# Substitutions in a nanobody against a DUF2922 domain-containing protein

The target is a DUF2922 domain-containing protein from Bacillales.

Target sequence: MVKVLQLQFKTASDKNYTLSVDAPKDSLTEQEISNAMVAIIDSEVFLVRGEPIATIKGAQIVDRQVTEYLVQA

Starting nanobody, numbered sequentially along the chain: EVQLVESGGGLVQPGGSLTLSCAASGSISRFDIMAWYRQAPGKKRELVAGIAFFNITSYADSVKGRFTISRDNAKNSVYLQMNSLRAEDTAVYYCAVYEYEDRRGLHWGQGTLVTVSS

Here is the predicted structure of the unmutated complex.
């Protein structure tokens, strides 16, 4: 089972931008997530079509489970 | 003050591969951002790839699928694996770090030349 960490941002032109990565097994604090997102913004290394990421929108872990049912037409 | 030393540049034929390494002197925090930039003659320095904590990566469109950035925090190092090299990849490649606690912008290495030519 793989959890996905989603870091949600806004660009300078107010467009949504999400960075997704497999979540580590270890627990994360809100402060650690915030520190990382601030670094991403301030560094300006992560550009979206040449424009910088401007603000933090939010962060979440998505833990998706799928149950398949065999159905016949 | 962190110092960055790039290595691994050289002459390579089109279609070839090369691995660049960048070693940092001093401590690199897990929150620091590391990156590779390149500058071809007569052009502006441009981002090639960046890596943040949790191996969150970003790539310039021109290198997606061909280059892979990685980091080894235990060795204070970042790497750039370059595959399927083209003549337009010829440039001086610079390692850079954004130190989260310092917040003084990017610190740069001295650069390593990559030449892609027949």
């Amino acid at each position: 089972m793989v959890k996905v960490l989603q870091l949600q941002f806004k660009t300078a032109s107010d467009k949504n931008y999400t960075l997704s990565v497999d979540a580590p097994k270890d627990s994360l604090t809100e402060q650690e997530i915030s520190n990382a997102m601030v670094a991403i913004i301030d560094s300006e290394v992560f550009l979206v079509r040449g424009e910088p990421i401007a603000t933090i929108k939010g962060a979440q872990i998505v833990d998706r489970q799928v149950t398949e049912y065999l159905v016949q037409a | 003050e962190v110092q960055l030393v790039e290595s691994g540049g050289g002459l390579v034929q089109p279609g070839g591969s090369l691995t660049l390494s960048c070693a940092a002197s001093g401590s690199i925090s897990r929150f620091d951002i590391m990156a590779w930039y390149r500058q071809a003659p007569g052009k502006k320095r441009e981002l090639v790839a960046g890596i943040a904590f949790f191996n969150i990566t970003s790539y310039a469109d021109s290198v997606k699928g061909r280059f892979t950035i990685s980091r080894d925090n235990a060795k204070n190092s970042v790497y750039l694996q370059m595959n399927s090299l083209r003549a337009e990849d010829t440039a001086v490649y610079y390692c850079a770090v954004y130190e989260y606690e310092d917040r003084r912008g990017l610190h740069w290495g001295q650069g390593t030349l990559v030449t892609v030519s027949s």

All structures and binding effects here come from computation rather than measurement.

## Trial 1: I to V at position 33 and I to L at position 56

Once these substitutions are introduced, the nanobody is predicted to bind more tightly. In CDR1, V33 keeps the target's A39, S43 and V45 but no longer reaches I40 and F46. In CDR2, L56 meets the target's L19, V21 and F46, as isoleucine does. The new hydrophobic shapes may fit more comfortably, though neither can be credited alone. Both are carried forward as the baseline.

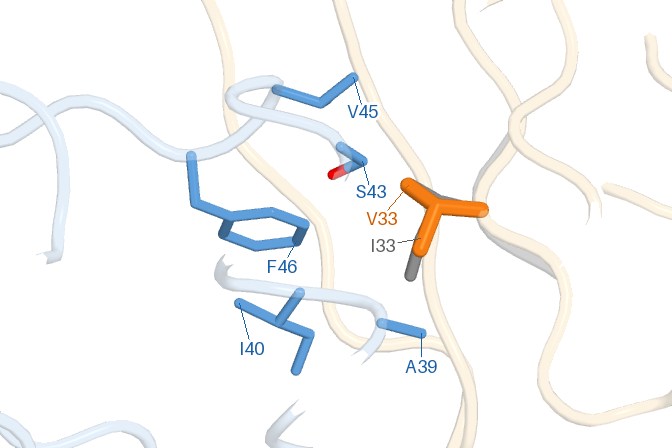
I to V at position 33, with the old side chain gray, the new one orange and target residues A39, I40, S43, V45 and F46 blue. Dashes in these pictures mark polar contacts in a single prediction; the description keeps to bonds found in a majority of the models.

## Trial 2: V to T at position 33

Under this substitution, predicted affinity moves downward, so the baseline keeps valine. T33 still touches the target's S43 and V45 but loses A39, and the binder's R30 loses its salt bridge to target E32. Threonine is about the size of valine, so the likely cost is placing a hydroxyl in a largely nonpolar spot.

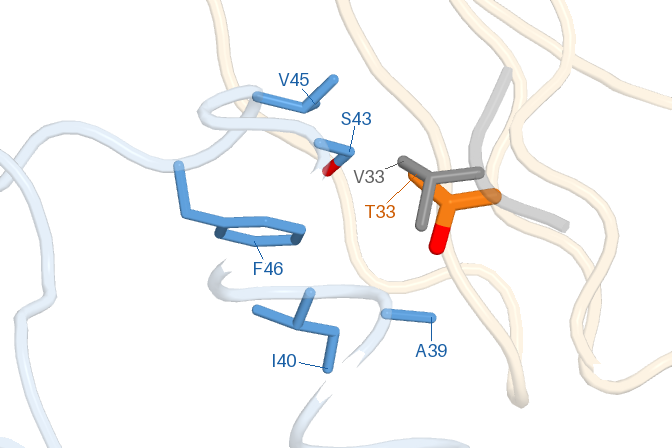
V to T at position 33, with target residues A39, I40, S43, V45 and F46.

## Trial 3: G to M at position 50

The modelled complex with M50 is likely looser than the baseline's. Glycine at this CDR2 position only grazes the target's V45 and F46. Methionine rests against both, but the binder's A52 and L56 lose contact with F46. The added bulk appears to displace useful packing by its neighbors.

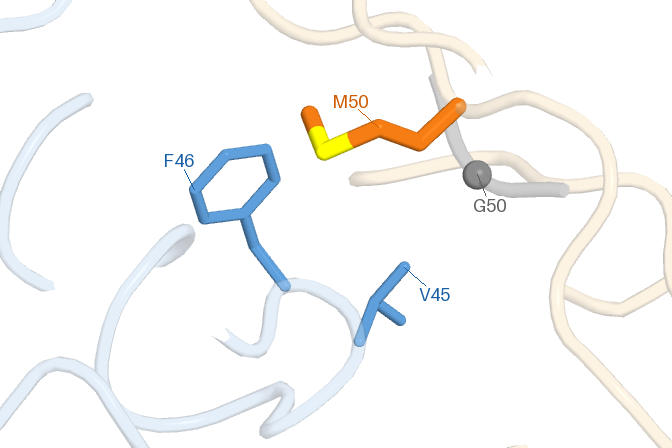
G to M at position 50, beside target residues V45 and F46.

## Trial 4: F to Q at position 31 and F to L at position 53

The computed verdict on this pair is neutral, and the baseline stands. In CDR1, Q31 gives up the target's E32, keeps N35 and A36, and adds a hydrogen bond to N35. In CDR2, L53 keeps target A36 but loses L28. Neither aromatic ring seems essential, although opposing effects could be cancelling.

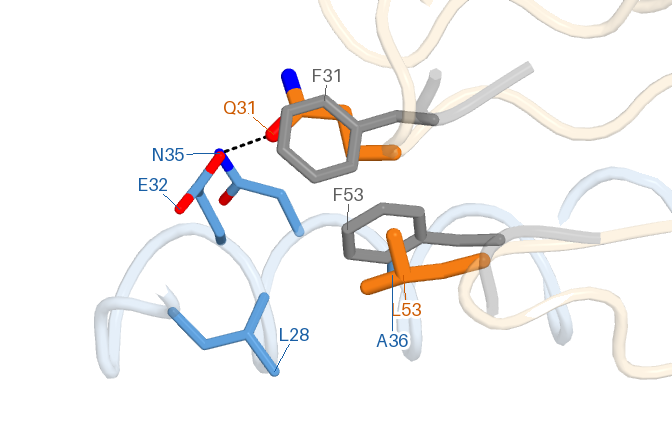
F to Q at position 31 and F to L at position 53, with target residues L28, E32, N35 and A36.

## Trial 5: A to Y at position 52

In the Y52 variant, predicted recognition of the target is far poorer. Alanine in this CDR2 position sits against the target's I40 and F46. Tyrosine keeps both and adds packing and a backbone hydrogen bond with A36, while the binder's F31 loses target N35 and its F54 loses target L5. A large ring probably crowds a space suited to a methyl group, outweighing the new bond.

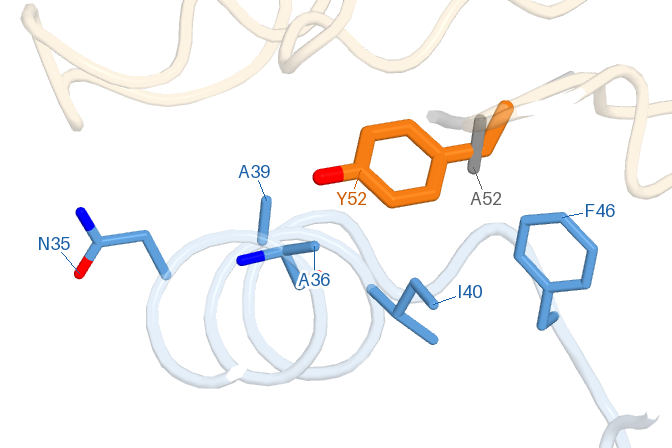
A to Y at position 52, among target residues N35, A36, A39, I40 and F46.

## Trial 6: M to L at position 34 and S to K at position 58

With both substitutions in place, the nanobody is predicted to bind neither more tightly nor more weakly. M34 in CDR1 only brushes target V45, and L34 has no lasting target contact. In CDR2, K58 keeps serine's contact with target F46, reaches target L47 and hydrogen bonds to its backbone. These additions bring no evident benefit, and neither substitution is kept.

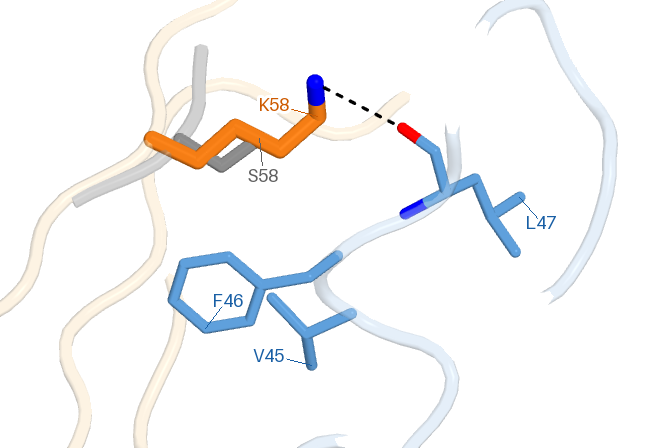
S to K at position 58, with target residues V45, F46 and L47.

## Trial 7: G to I at position 50

With isoleucine here, computed affinity falls. I50 presses on the target's V45 and F46, which glycine hardly reaches, but the binder's A35 and framework L47 lose V45, and its A52 loses F46. As with methionine, a bulky side chain seems to hold the surrounding residues away from the target.

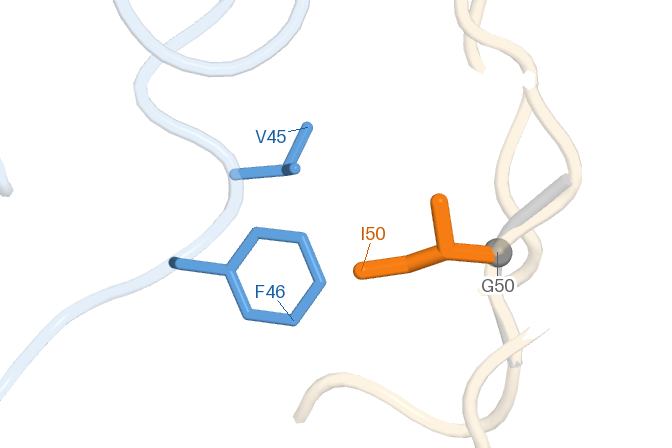
G to I at position 50, with the old binder laid onto the new pose beside target residues V45 and F46.

## Trial 8: F to L at position 31

The modelled complex bearing L31 is likely no different in strength from the baseline, which keeps F31. Leucine retains the target's N35 and A36 and drops E32. Together with trial 4, this suggests that the ring's contact with E32 contributes little.

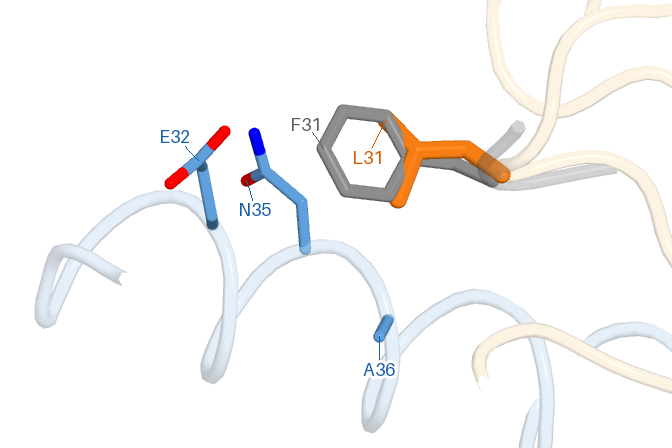
F to L at position 31, with target residues E32, N35 and A36.

## Trial 9: G to A at position 50 and Y to D at position 98

The predicted verdict is a large loss. In the baseline, G50 lies at the edge of the target's V45 and F46, while Y98 in CDR3 covers target A39, D42 and S43 and hydrogen bonds to D42. The variant cannot be placed reliably, so its contacts are unknown. Aspartate might repel D42 and alanine might crowd its neighbors, but their effects cannot be separated.

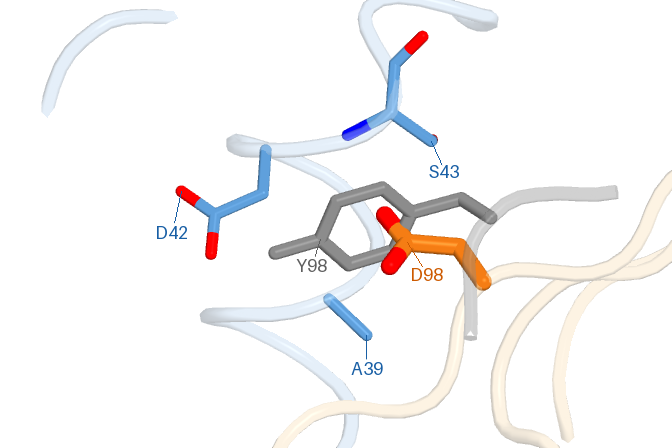
Y to D at position 98, with target residues A39, D42 and S43.

## Trial 10: R to Y at position 30

The Y30 variant is expected to recognize the target less well. R30 in CDR1 forms a salt bridge with target E32, whereas tyrosine leans on target K25. Other binder residues also lose packing against the target's L5, N35 and V38. The neutral ring plausibly fails to make up for the charge pair.

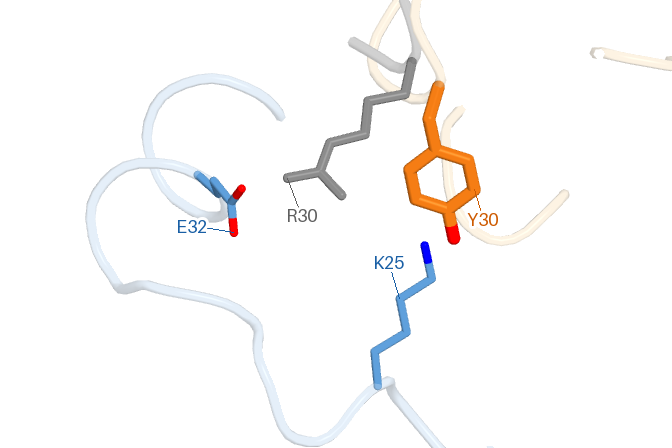
R to Y at position 30, with target residues K25 and E32.

## Trial 11: A to W at position 52 and S to F at position 58

Once this pair is introduced, the nanobody becomes a far weaker binder in the prediction. In the baseline, A52 touches the target's I40 and F46, and S58 touches F46. No dependable arrangement emerges for the variant. Trial 5 makes crowding at position 52 the likelier cause, although F58 is not tested alone.

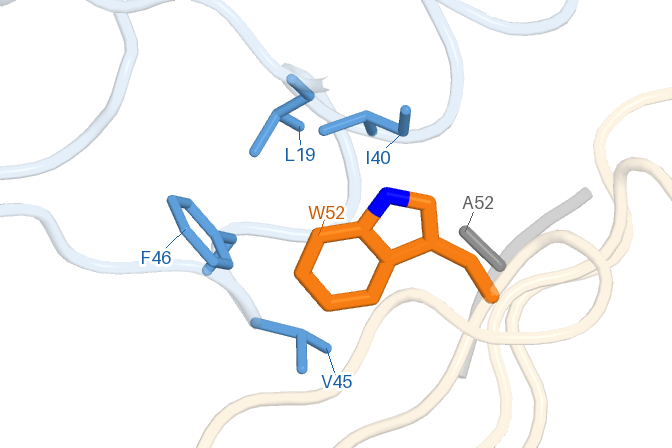
A to W at position 52, with target residues L19, I40, V45 and F46.

## Trial 12: T to L at position 57

Under this CDR2 substitution, predicted affinity stays about level, and the baseline keeps threonine. Either side chain only skims target F46, which may explain the tolerance. The binder's neighboring S58 gains packing and a backbone hydrogen bond with target V45, to no apparent advantage.

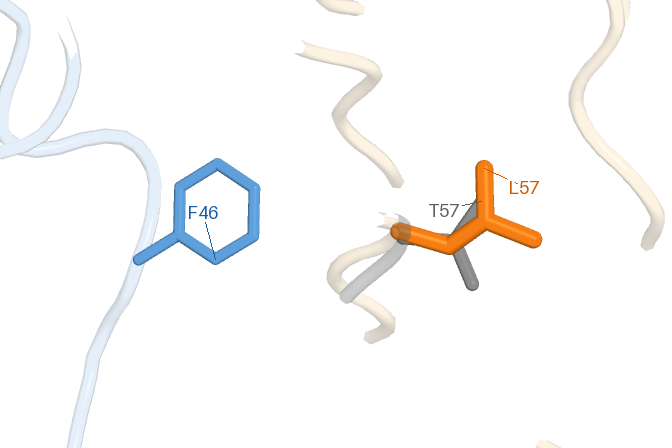
T to L at position 57, near target residue F46.

## Trial 13: F to L at position 54

The modelled complex with L54 is likely tighter, and this variant becomes the baseline. F54 in CDR2 contacts the target's L5, L7, V21 and L28, while leucine keeps only V21 and L28. Lost contacts do not explain an improvement, but the smaller side chain may settle into this hydrophobic patch with less strain.

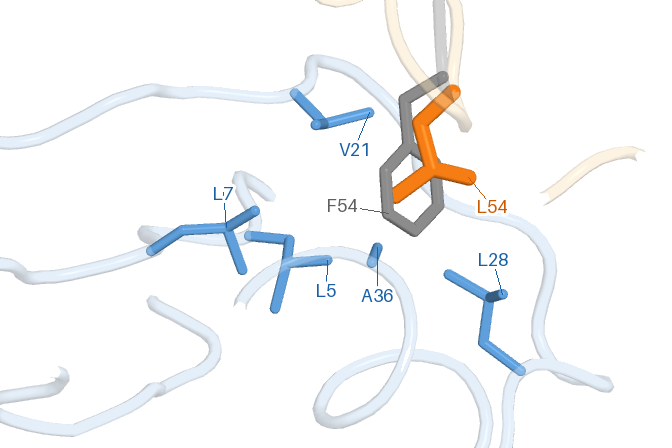
F to L at position 54, among target residues L5, L7, V21, L28 and A36.

## Trial 14: L to I at position 54

Here the computed verdict is a loss. I54 keeps target V21 but trades L28 for P24, and the binder's R30 and L47 lose packing on the target's E32 and L47, respectively. Leucine and isoleucine are isomers, so shape is the probable cause: branching next to the backbone may steer the side chain away from L28.

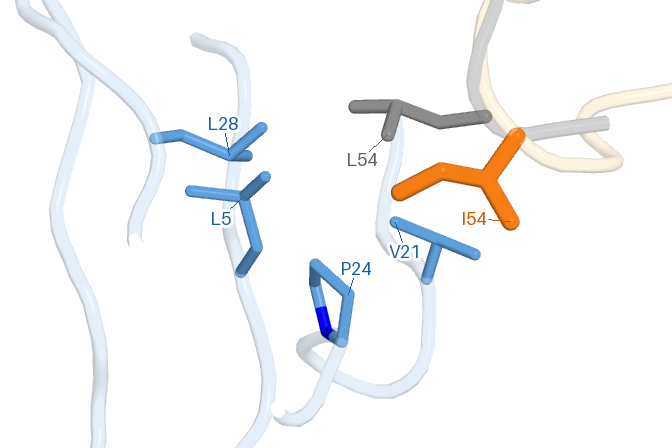
L to I at position 54, with target residues L5, V21, P24 and L28.

## Trial 15: Y to Q at position 98

In the Q98 variant, predicted recognition is poorer. Glutamine touches the target's D42 and S43 as tyrosine does, but the binder's Y100 loses target V38 and A39. A new salt bridge from binder R103 to target D42 does not compensate. The Y98 ring may help seat CDR3 against the target helix.

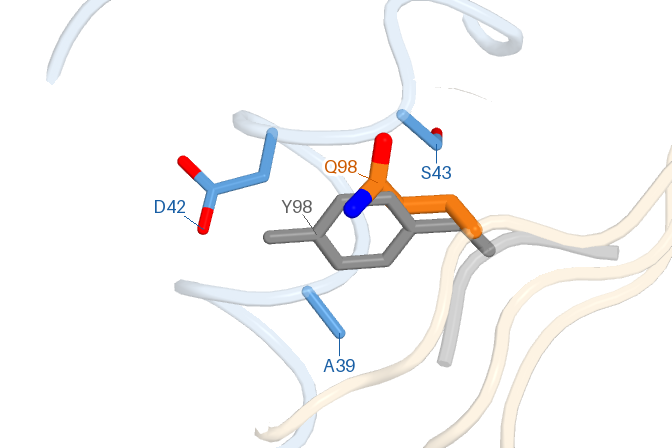
Y to Q at position 98, with target residues A39, D42 and S43.

## Trial 16: V to T at position 33 and N to G at position 55

With these substitutions, the nanobody is expected to bind far more weakly. T33 again loses target A39, and the salt bridge from binder R30 to target E32 again disappears. Position 55 in CDR2 makes no stable target contact before or after. Glycine could loosen the loop, but the baseline has changed since trial 2, so the larger loss cannot be assigned to it.

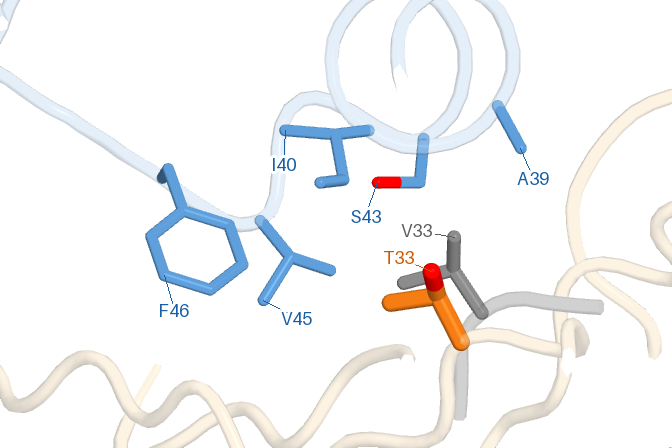
V to T at position 33, beside target residues A39, I40, S43, V45 and F46.

## Trial 17: S to W at position 58

Under this substitution, predicted affinity moves upward, and W58 joins the baseline. Serine touches only target F46, whereas tryptophan also lies against target L47 and hydrogen bonds to its backbone. K58 makes the same contacts in the neutral pair of trial 6, so the benefit may come from the broad, rigid ring covering these hydrophobic residues.

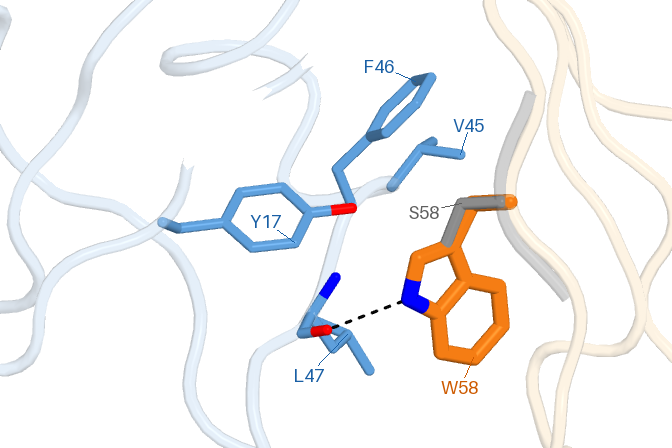
S to W at position 58, with target residues Y17, V45, F46 and L47.

## Trial 18: W to M at position 58 and Y to T at position 100

The modelled complex bearing this pair is likely far looser than the baseline's. M58 keeps the target's F46 and L47 but lacks the backbone hydrogen bond. In CDR3, T100 keeps target N35 and A39 but loses V38 and the hydrogen bond to N35. Each substitution removes a ring and a polar contact, and either or both could be responsible.

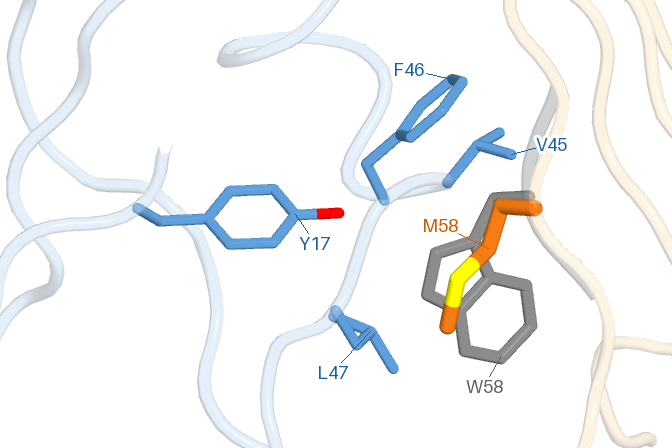
W to M at position 58, with target residues Y17, V45, F46 and L47.

## What this target wants from a binder

The best design overall comes from trial 17. It carries V33, L54, L56 and W58, and is predicted to bind far better than the start, with a confidently modelled interface.

Final sequence: EVQLVESGGGLVQPGGSLTLSCAASGSISRFDVMAWYRQAPGKKRELVAGIAFLNLTWYADSVKGRFTISRDNAKNSVYLQMNSLRAEDTAVYYCAVYEYEDRRGLHWGQGTLVTVSS

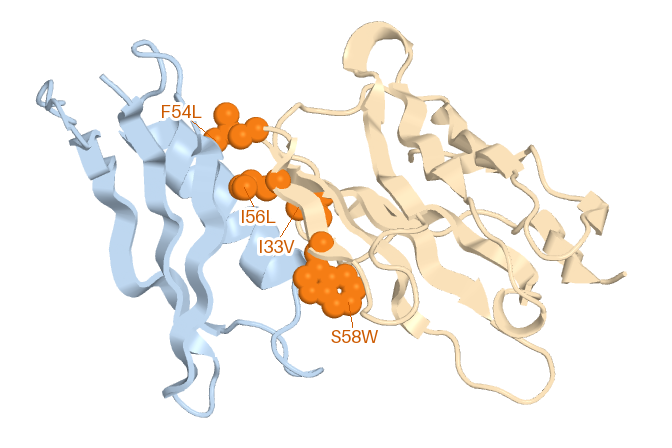
The whole final complex, with the target pale blue, the binder pale orange and side chains that differ from the start as orange spheres.

The predictions favor hydrophobic side chains of well-matched size at the center of the interface. The binder's V33 meets the target's A39, S43 and V45, while L54 and L56 together cover target L19, V21, L28 and F46. Leucine is preferred at 54 over phenylalanine and isoleucine. Tryptophan at 58 suits the target's loop at F46 and L47, offering both a ring and a hydrogen bond donor.

Along the target helix, the predictions favor side chains that combine packing with polar contacts: the binder's R30 for target E32, Y98 for target D42, and probably Y100 for target N35. Binder positions 31 and 57 appear more tolerant, as may 34 and 53.

They disfavor threonine at 33, giving up the charge at 30 or the ring at 98, and bulk in place of G50 or A52. At those two small residues, larger side chains can gain contacts of their own while their neighbors lose theirs, and predicted binding suffers.